The target is the Ycf35 protein from Cyanophyceae.

Target sequence: MSHFTTVRLELKNRAVLKATLEQLGFTVALDAAVRGYKGETTRADLVVRRPGGYDIGFRRVGDHLEMVADFWGVGSSAERLLAPIRQRYARNVLIETAAAQGFTVESEQVGEAGEVRVVIARWA

Starting minibinder: EEKEEEKEKKLKAFLFVEELLYEINGYVFVQPINGDKGYYRFEIVFAKNEEALKEKKEEFLKKKQ

A model of the two together, with the target as the first chain:
Amino acid sequence: MSHFTTVRLELKNRAVLKATLEQLGFTVALDAAVRGYKGETTRADLVVRRPGGYDIGFRRVGDHLEMVADFWGVGSSAERLLAPIRQRYARNVLIETAAAQGFTVESEQVGEAGEVRVVIARWA
Amino acid sequence: EEKEEEKEKKLKAFLFVEELLYEINGYVFVQPINGDKGYYRFEIVFAKNEEALKEKKEEFLKKKQ
Repeated sequence: MSHFTTVRLELKNRAVLKATLEQLGFTVALDAAVRGYKGETTRADLVVRRPGGYDIGFRRVGDHLEMVADFWGVGSSAERLLAPIRQRYARNVLIETAAAQGFTVESEQVGEAGEVRVVIARWA
Repeated sequence: EEKEEEKEKKLKAFLFVEELLYEINGYVFVQPINGDKGYYRFEIVFAKNEEALKEKKEEFLKKKQ
């Protein structure tokens, strides 16, 4: 029937995930159908639209999120799709939480290996 | 040499940042860096995966030598 597969994520904050996806350049729909093989669909809270109709969805399951997609049509391993998302998400959560506690971001740079280096600071 | 009270305040700020990173649940580490009295600075490194994280930690340790 379905080629949809789910992958459990360590990500919990849907609003930060939406912002993360938009920052990476994805087109994101809310509370929408994830398109798969031969017009099959499933539902997700966030849907990354892709040309050709093989979407990538994210939905809450308990206290975490999961990714759902027809990976035959998406073609990539879950790790290759998720690595930049996880990295940017972690950076975004850090900045939001640190700002609430009085930290400011002094600098942010991307290194040659693709790592993100952020300097934060706070007065005592 | 820093006074004991200032060392304690800096340690508290560092531990708070470490707790923050632990809750984020990613491939990340934090190190304090030079700042001014009462101005605490931390460098946070977000790696793509566990192997890259280990590599960046090792690079940091070599620089301290």

All structures and binding effects here are computed rather than measured, so they may not hold in reality.

## Variant 1: Positions 16, 43 and 46

The starting binder is the first baseline. Its Phe16 touches target Gln101 and Phe103, its Glu43 touches target Val119, and its Phe46 nestles among target Ala90, Arg91, Leu94, Val116 and Val118. Following Phe16→Thr, Glu43→Val and Phe46→Glu, how does predicted binding compare?

Result: It is predicted to be far worse. No reliable bound structure emerges. Putting a charge in the largely nonpolar pocket around Phe46 is a plausible cause, though all three substitutions could contribute.

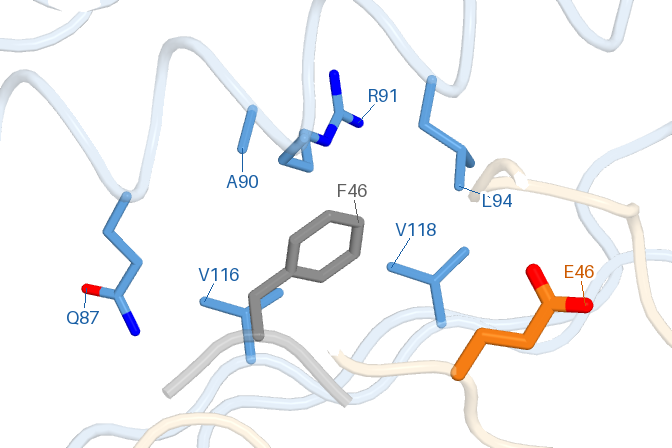
Phe46→Glu, overlaid on the baseline pose near target Ala90, Leu94 and Val118, with the old side chain gray, the new one orange and target residues blue. Each close-up shows one of several predicted models, with close polar atoms joined by dashes; some don't hold up in repeat predictions, and the text doesn't count them.

## Variant 2: Positions 16, 33 and 48

Binder Phe16 reaches from the first helix to target Gln101 and Phe103, while the binder's loop residues Ile33 and Lys48 meet target Val119 and Gly114, respectively. Are Phe16→Gln, Ile33→Leu and Lys48→Tyr a predicted gain, loss or wash?

Result: A predicted loss. Gln16 hydrogen-bonds to target Arg122, Leu33 stays on target Val119, and Tyr48 meets target Arg86. The new polar contact may not repay the lost aromatic packing at position 16.

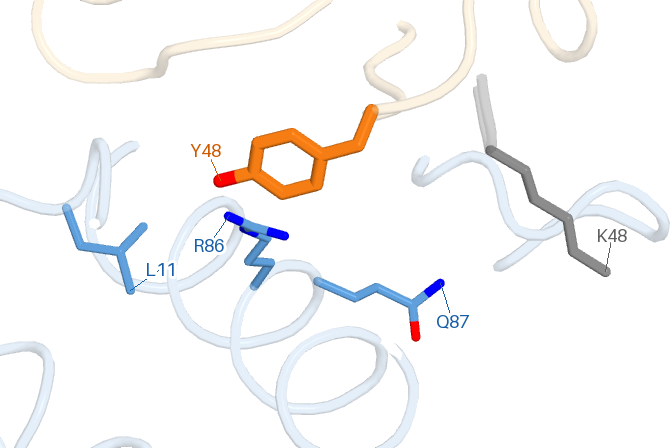
Lys48→Tyr near target Leu11, Arg86 and Gln87, with the old binder overlaid on the new pose.

## Variant 3: Positions 40 and 46

On the binder's second strand, Tyr40 pairs its backbone with target Arg122 and touches target Ala124, while Phe46 fills the pocket. Do Tyr40→Glu and Phe46→Lys help or hurt?

Result: They hurt predicted binding badly. Glu40 adds a salt bridge to target Arg122, but Lys46 keeps only target Ala90 and the backbone bond to target Val116. A flexible, charged chain probably replaces a buried ring poorly.

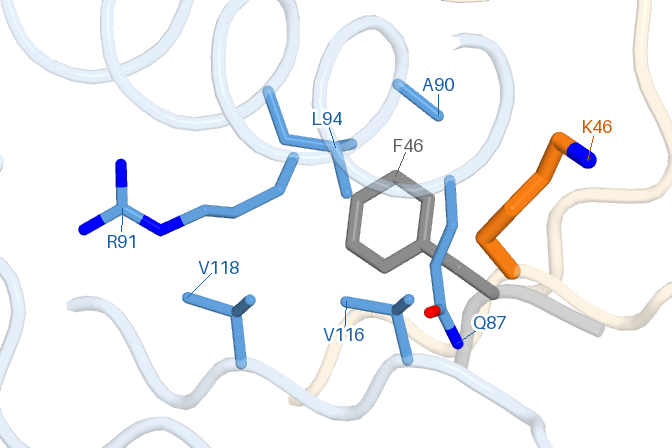
Phe46→Lys among target Ala90, Arg91, Leu94, Val116 and Val118.

## Variant 4: Positions 1 and 62

Binder Glu1, at the chain's start, and Lys62, in its second helix, make no lasting target contact. After Glu1→Met and Lys62→Ala, how does the binder compare with the baseline?

Result: It is predicted to bind comparably, and neither substitution is kept. The new residues also stay off the target, which probably explains the indifference.

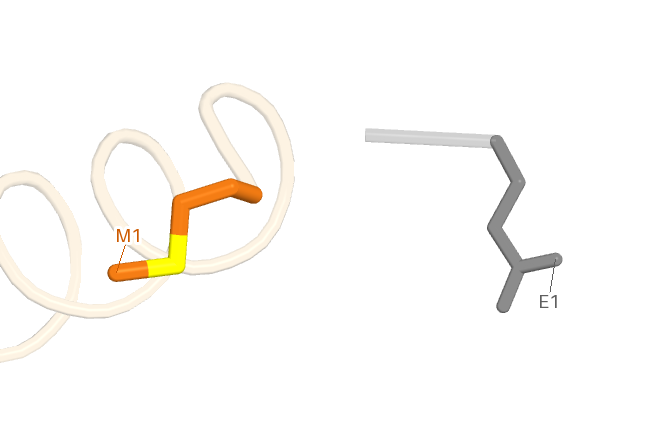
Glu1→Met, with the old binder overlaid on the new pose and no target residue near enough to draw.

## Variant 5: Positions 43 and 46

Binder Glu43 rests against target Val119, and binder Phe46 sits between the target's helix and strand. A quick check on Glu43→Lys and Phe46→Glu: gain, loss or wash?

Result: A large predicted loss, with no dependable binding arrangement. Glu46 is shared with variant 1, which strengthens the suspicion that the pocket disfavors charge, although position 43 changes both times too.

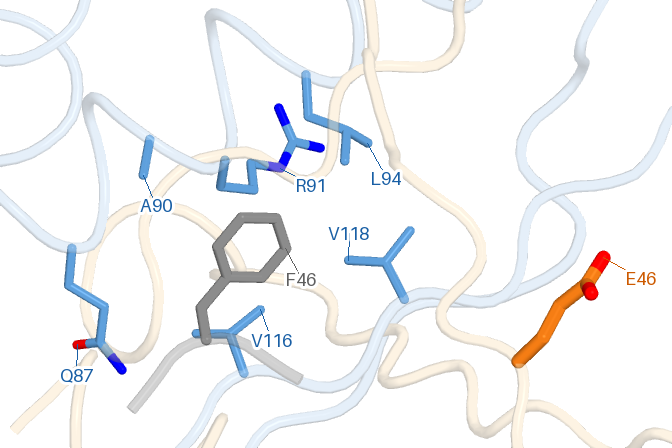
Phe46→Glu, overlaid on the baseline pose beside target Arg91, Leu94 and Val116.

## Variant 6: Positions 40 and 41

Binder Tyr40 lies along target Arg122 and Ala124, and binder Arg41 forms a salt bridge with target Glu106. Do Tyr40→Ser and Arg41→Trp help or hurt?

Result: They hurt severely in the prediction, and the binder cannot be placed with confidence. Serine offers little packing surface and tryptophan cannot form a salt bridge, so either could be responsible.

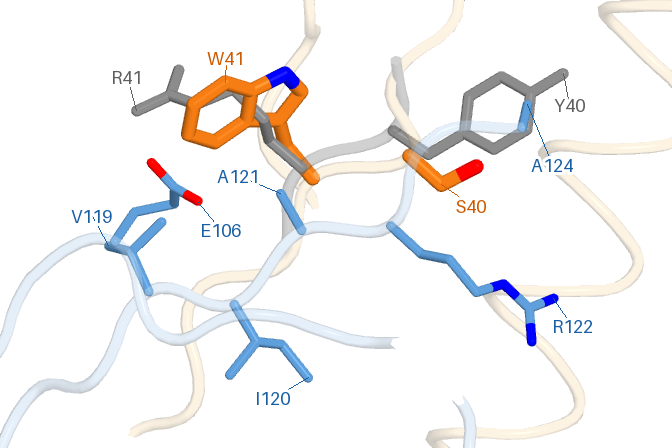
Arg41→Trp and Tyr40→Ser with target Glu106, Ala121, Arg122 and Ala124.

## Variant 7: Positions 40 and 53

Binder Tyr40 contacts target Arg122 and Ala124, whereas Leu53, in the binder's second helix, has no steady target partner. How does predicted binding compare after Tyr40→Leu and Leu53→Phe?

Result: It is predicted to be worse. Leu40 keeps the old contacts and Phe53 gains none, so local contacts do not explain the drop. Farther away, binder Val17 loses target Phe103 and binder Leu21 loses target Leu94, hinting at a shifted helix.

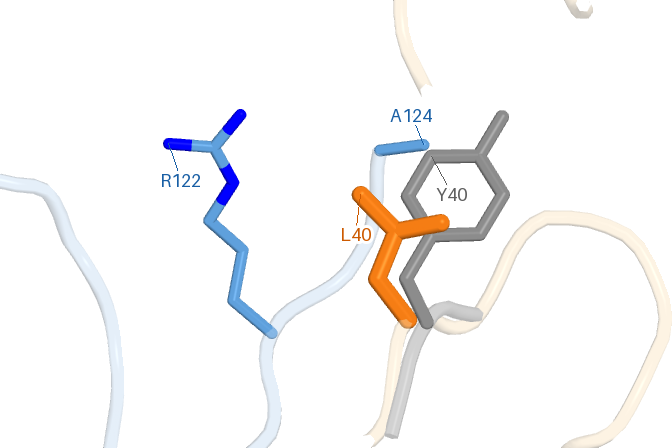
Tyr40→Leu beside target Arg122 and Ala124.

## Variant 8: Positions 24, 46 and 56

The binder's Ile24 leans on target Ala90, Val93 and Leu94, its Phe46 fills the adjoining pocket, and its Lys56 forms a salt bridge with target Glu115. Are Ile24→Met, Phe46→Gly and Lys56→Met a gain, loss or wash?

Result: A large predicted loss. Met24 touches only target Val93, Gly46 retains just the backbone bond to target Val116, and Met56 disengages. Strand pairing apparently cannot make up for so much lost side-chain contact.

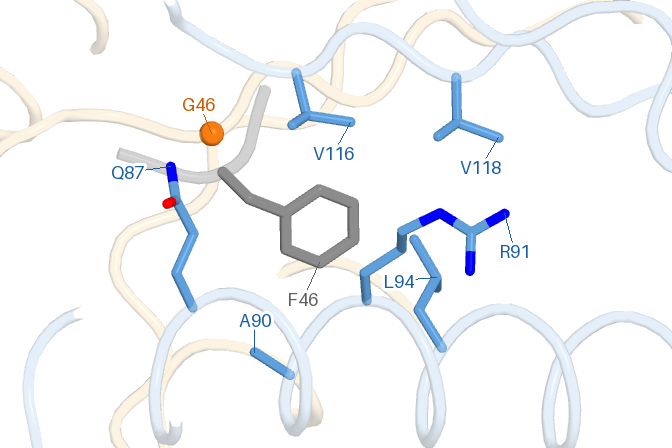
Phe46→Gly among target Ala90, Leu94, Val116 and Val118.

## Variant 9: Positions 16, 38 and 40

Binder Phe16 touches target Gln101 and Phe103, and binder Gly38 and Tyr40 pair with the backbone of target Ala124 and Arg122. Do Phe16→Thr, Gly38→His and Tyr40→Arg help or hurt?

Result: They hurt predicted binding greatly. His38 picks up target Trp123, but Thr16 loses touch with the target and Arg40 keeps only its backbone bond. Lost packing, perhaps with repulsion from target Arg122, may be to blame.

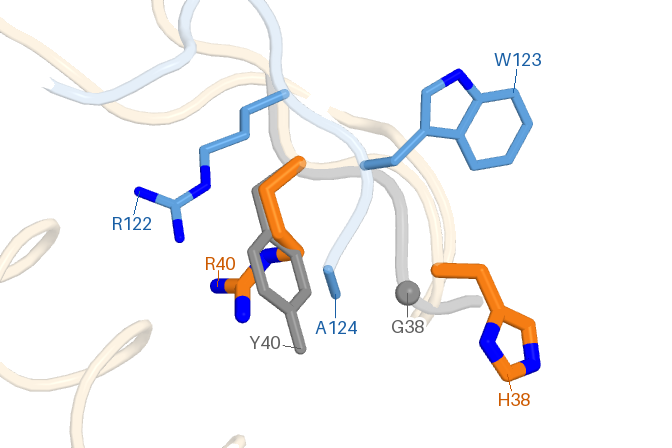
Tyr40→Arg and Gly38→His beside target Arg122, Trp123 and Ala124.

## Variant 10: Positions 16 and 56

Binder Phe16 lies against target Gln101 and Phe103, and binder Lys56 pairs its charge with target Glu115. Following Phe16→Tyr and Lys56→Trp, how does the binder compare with the baseline?

Result: It is expected to bind worse. Tyr16 only grazes target Phe103, and Trp56 covers target Glu115 and Arg117 without a salt bridge. Either loss could matter, and an aromatic ring at 16 evidently does not guarantee close packing.

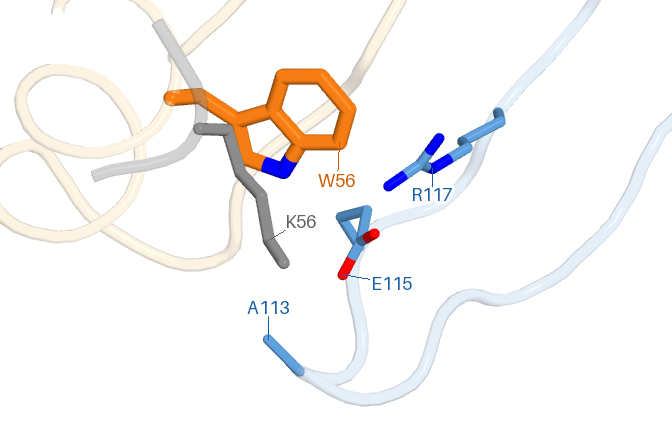
Lys56→Trp near target Ala113, Glu115 and Arg117.

## Variant 11: Positions 41 and 46

Binder Arg41 bridges to target Glu106, and binder Phe46 reaches target Leu94 and Val118 in the pocket. A quick check on Arg41→Lys and Phe46→Leu: gain, loss or wash?

Result: A predicted loss. Lys41 preserves the salt bridge. Leu46 still touches target Ala90, Arg91 and Val116 but misses target Leu94 and Val118, suggesting that the pocket needs size as well as hydrophobicity.

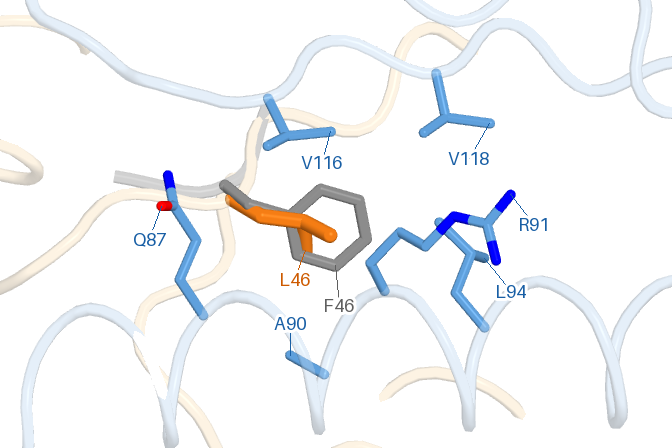
Phe46→Leu among target Ala90, Arg91, Leu94, Val116 and Val118.

## Variant 12: Positions 37, 39 and 41

Binder Lys37 brushes target Trp123. Binder Tyr39 spreads over target Ala121, Arg122 and Trp123 and hydrogen-bonds to target Glu106, the salt-bridge partner of binder Arg41. Do Lys37→His, Tyr39→His and Arg41→Trp help or hurt?

Result: They hurt modelled binding sharply. His37 remains marginal, His39 keeps only target Trp123, and Trp41 rests on target Glu106, Val119 and Ala121. The loss of polar bonds to that glutamate is a likely cost.

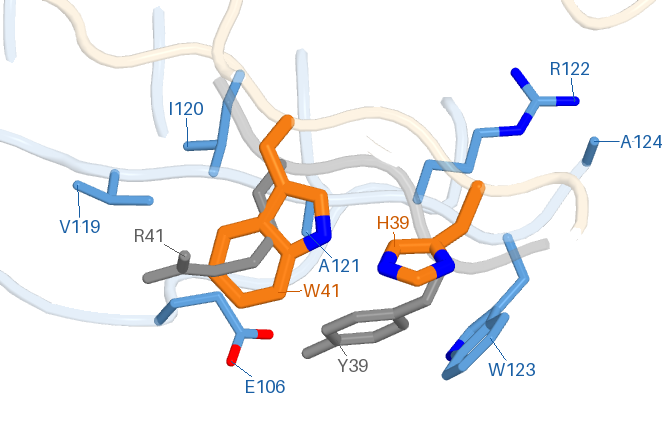
Tyr39→His and Arg41→Trp with target Glu106, Val119, Ala121 and Trp123.

## Variant 13: Positions 16 and 43

Binder Phe16 meets target Gln101 and Phe103, and binder Glu43 meets target Val119. How does predicted binding compare after Phe16→Pro and Glu43→Ser?

Result: It is predicted to be worse. Pro16 has no steady contact and Ser43 merely skims target Val118. Binder Phe14 and Leu15 gain contacts as binder Val17, Leu21 and Ile24 lose some, consistent with proline disturbing the helix.

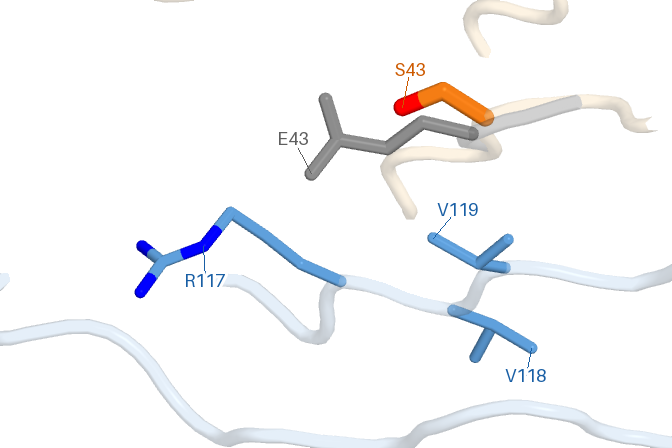
Glu43→Ser beside target Arg117, Val118 and Val119.

## Variant 14: Positions 44, 48 and 56

The binder's Ile44 sits against target Leu94 and Ile120, its Lys48 touches target Gly114, and its Lys56 bridges to target Glu115. Are Ile44→Val, Lys48→Leu and Lys56→Gln a gain, loss or wash?

Result: A predicted gain, and all three enter the baseline. Val44 keeps the same contacts, Leu48 adds target Ala83 and Gln87, and Gln56 trades the salt bridge for a hydrogen bond to target Arg117. Wider packing and the new bond may both help, but no substitution is tested alone.

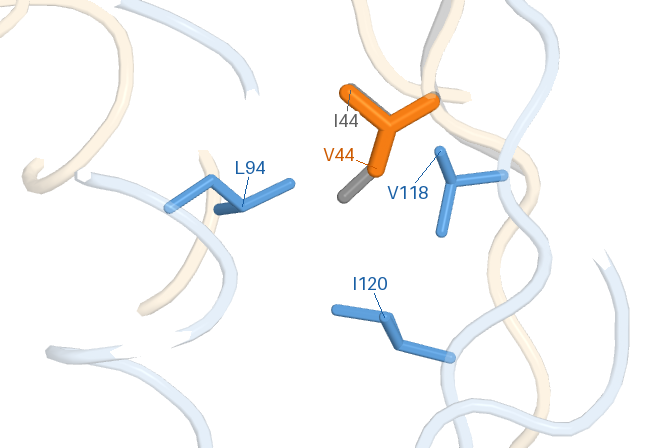
Ile44→Val near target Leu94, Val118 and Ile120.

## Variant 15: Positions 16, 24 and 38

The binder's Phe16 contacts target Gln101 and Phe103, its Ile24 contacts target Ala90, Val93 and Leu94, and its Gly38 bonds to target Ala124. Do Phe16→Ser, Ile24→Ala and Gly38→Tyr help or hurt the new baseline?

Result: Neither, by prediction, so they are dropped. Ser16 makes only glancing contact, Ala24 loses target Leu94, and Tyr38 keeps the backbone bond. A new hydrogen bond from binder Asn25 to target Glu10 might compensate, but the contacts do not fully explain the tolerance.

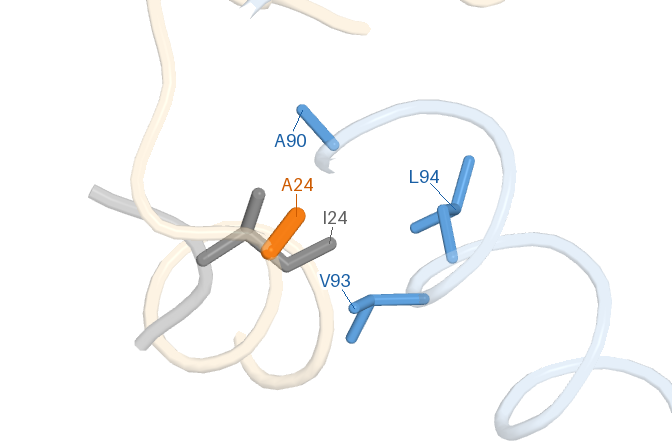
Ile24→Ala beside target Ala90, Val93 and Leu94.

## Variant 16: Positions 16 and 40

Binder Phe16 still touches target Gln101 and Phe103, and binder Tyr40 touches target Ala124 while pairing with the backbone of target Arg122. Following Phe16→Trp and Tyr40→Phe, how does the binder compare with the baseline?

Result: It is predicted to bind better, and both substitutions are kept. Trp16 adds target Thr97 and Ala98, while Phe40 adds packing against target Arg122. Broader aromatic contact is the likely reason, though the credit cannot be divided.

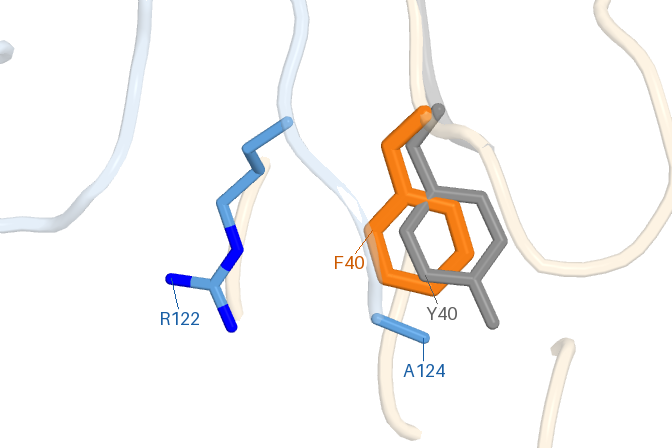
Tyr40→Phe beside target Arg122 and Ala124.

## What this target wants

The best design is variant 16, carrying Phe16→Trp, Tyr40→Phe, Ile44→Val, Lys48→Leu and Lys56→Gln. It is predicted to bind better than the start, with a confidently modelled interface.

Final sequence: EEKEEEKEKKLKAFLWVEELLYEINGYVFVQPINGDKGYFRFEVVFALNEEALKEQKEEFLKKKQ

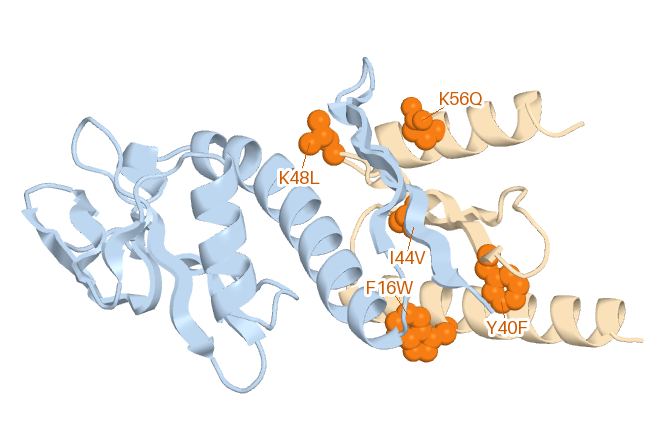
The final complex, with the target pale blue, the binder pale orange and side chains that differ from the start as orange spheres.

The predictions favor a binder whose residues 38 to 46 pair backbone to backbone with target Val116 through Ala124. Binder Phe46 appears to anchor this strand in the pocket by target Leu94 and Val118. Every variant with a charged or smaller residue there fares worse, although each carries other substitutions too.

Along the binder strand, the favored pattern is tyrosine at 39, aromatic rings at 40 and 42, a positive charge at 41 facing target Glu106, and a branched hydrophobic residue at 44. Beyond it, binder Leu48 and Gln56 belong to an improving combination. The binder's first helix supplies nonpolar side chains at 17, 20 and 24. Tryptophan at 16 covers the most target surface, though a tolerated serine suggests that a ring there is not essential.

The predictions argue against charging or emptying the pocket at binder position 46, replacing the ring at 40 with a nonaromatic side chain, depriving target Glu106 of its salt bridge, and putting proline in the binder's contact helix.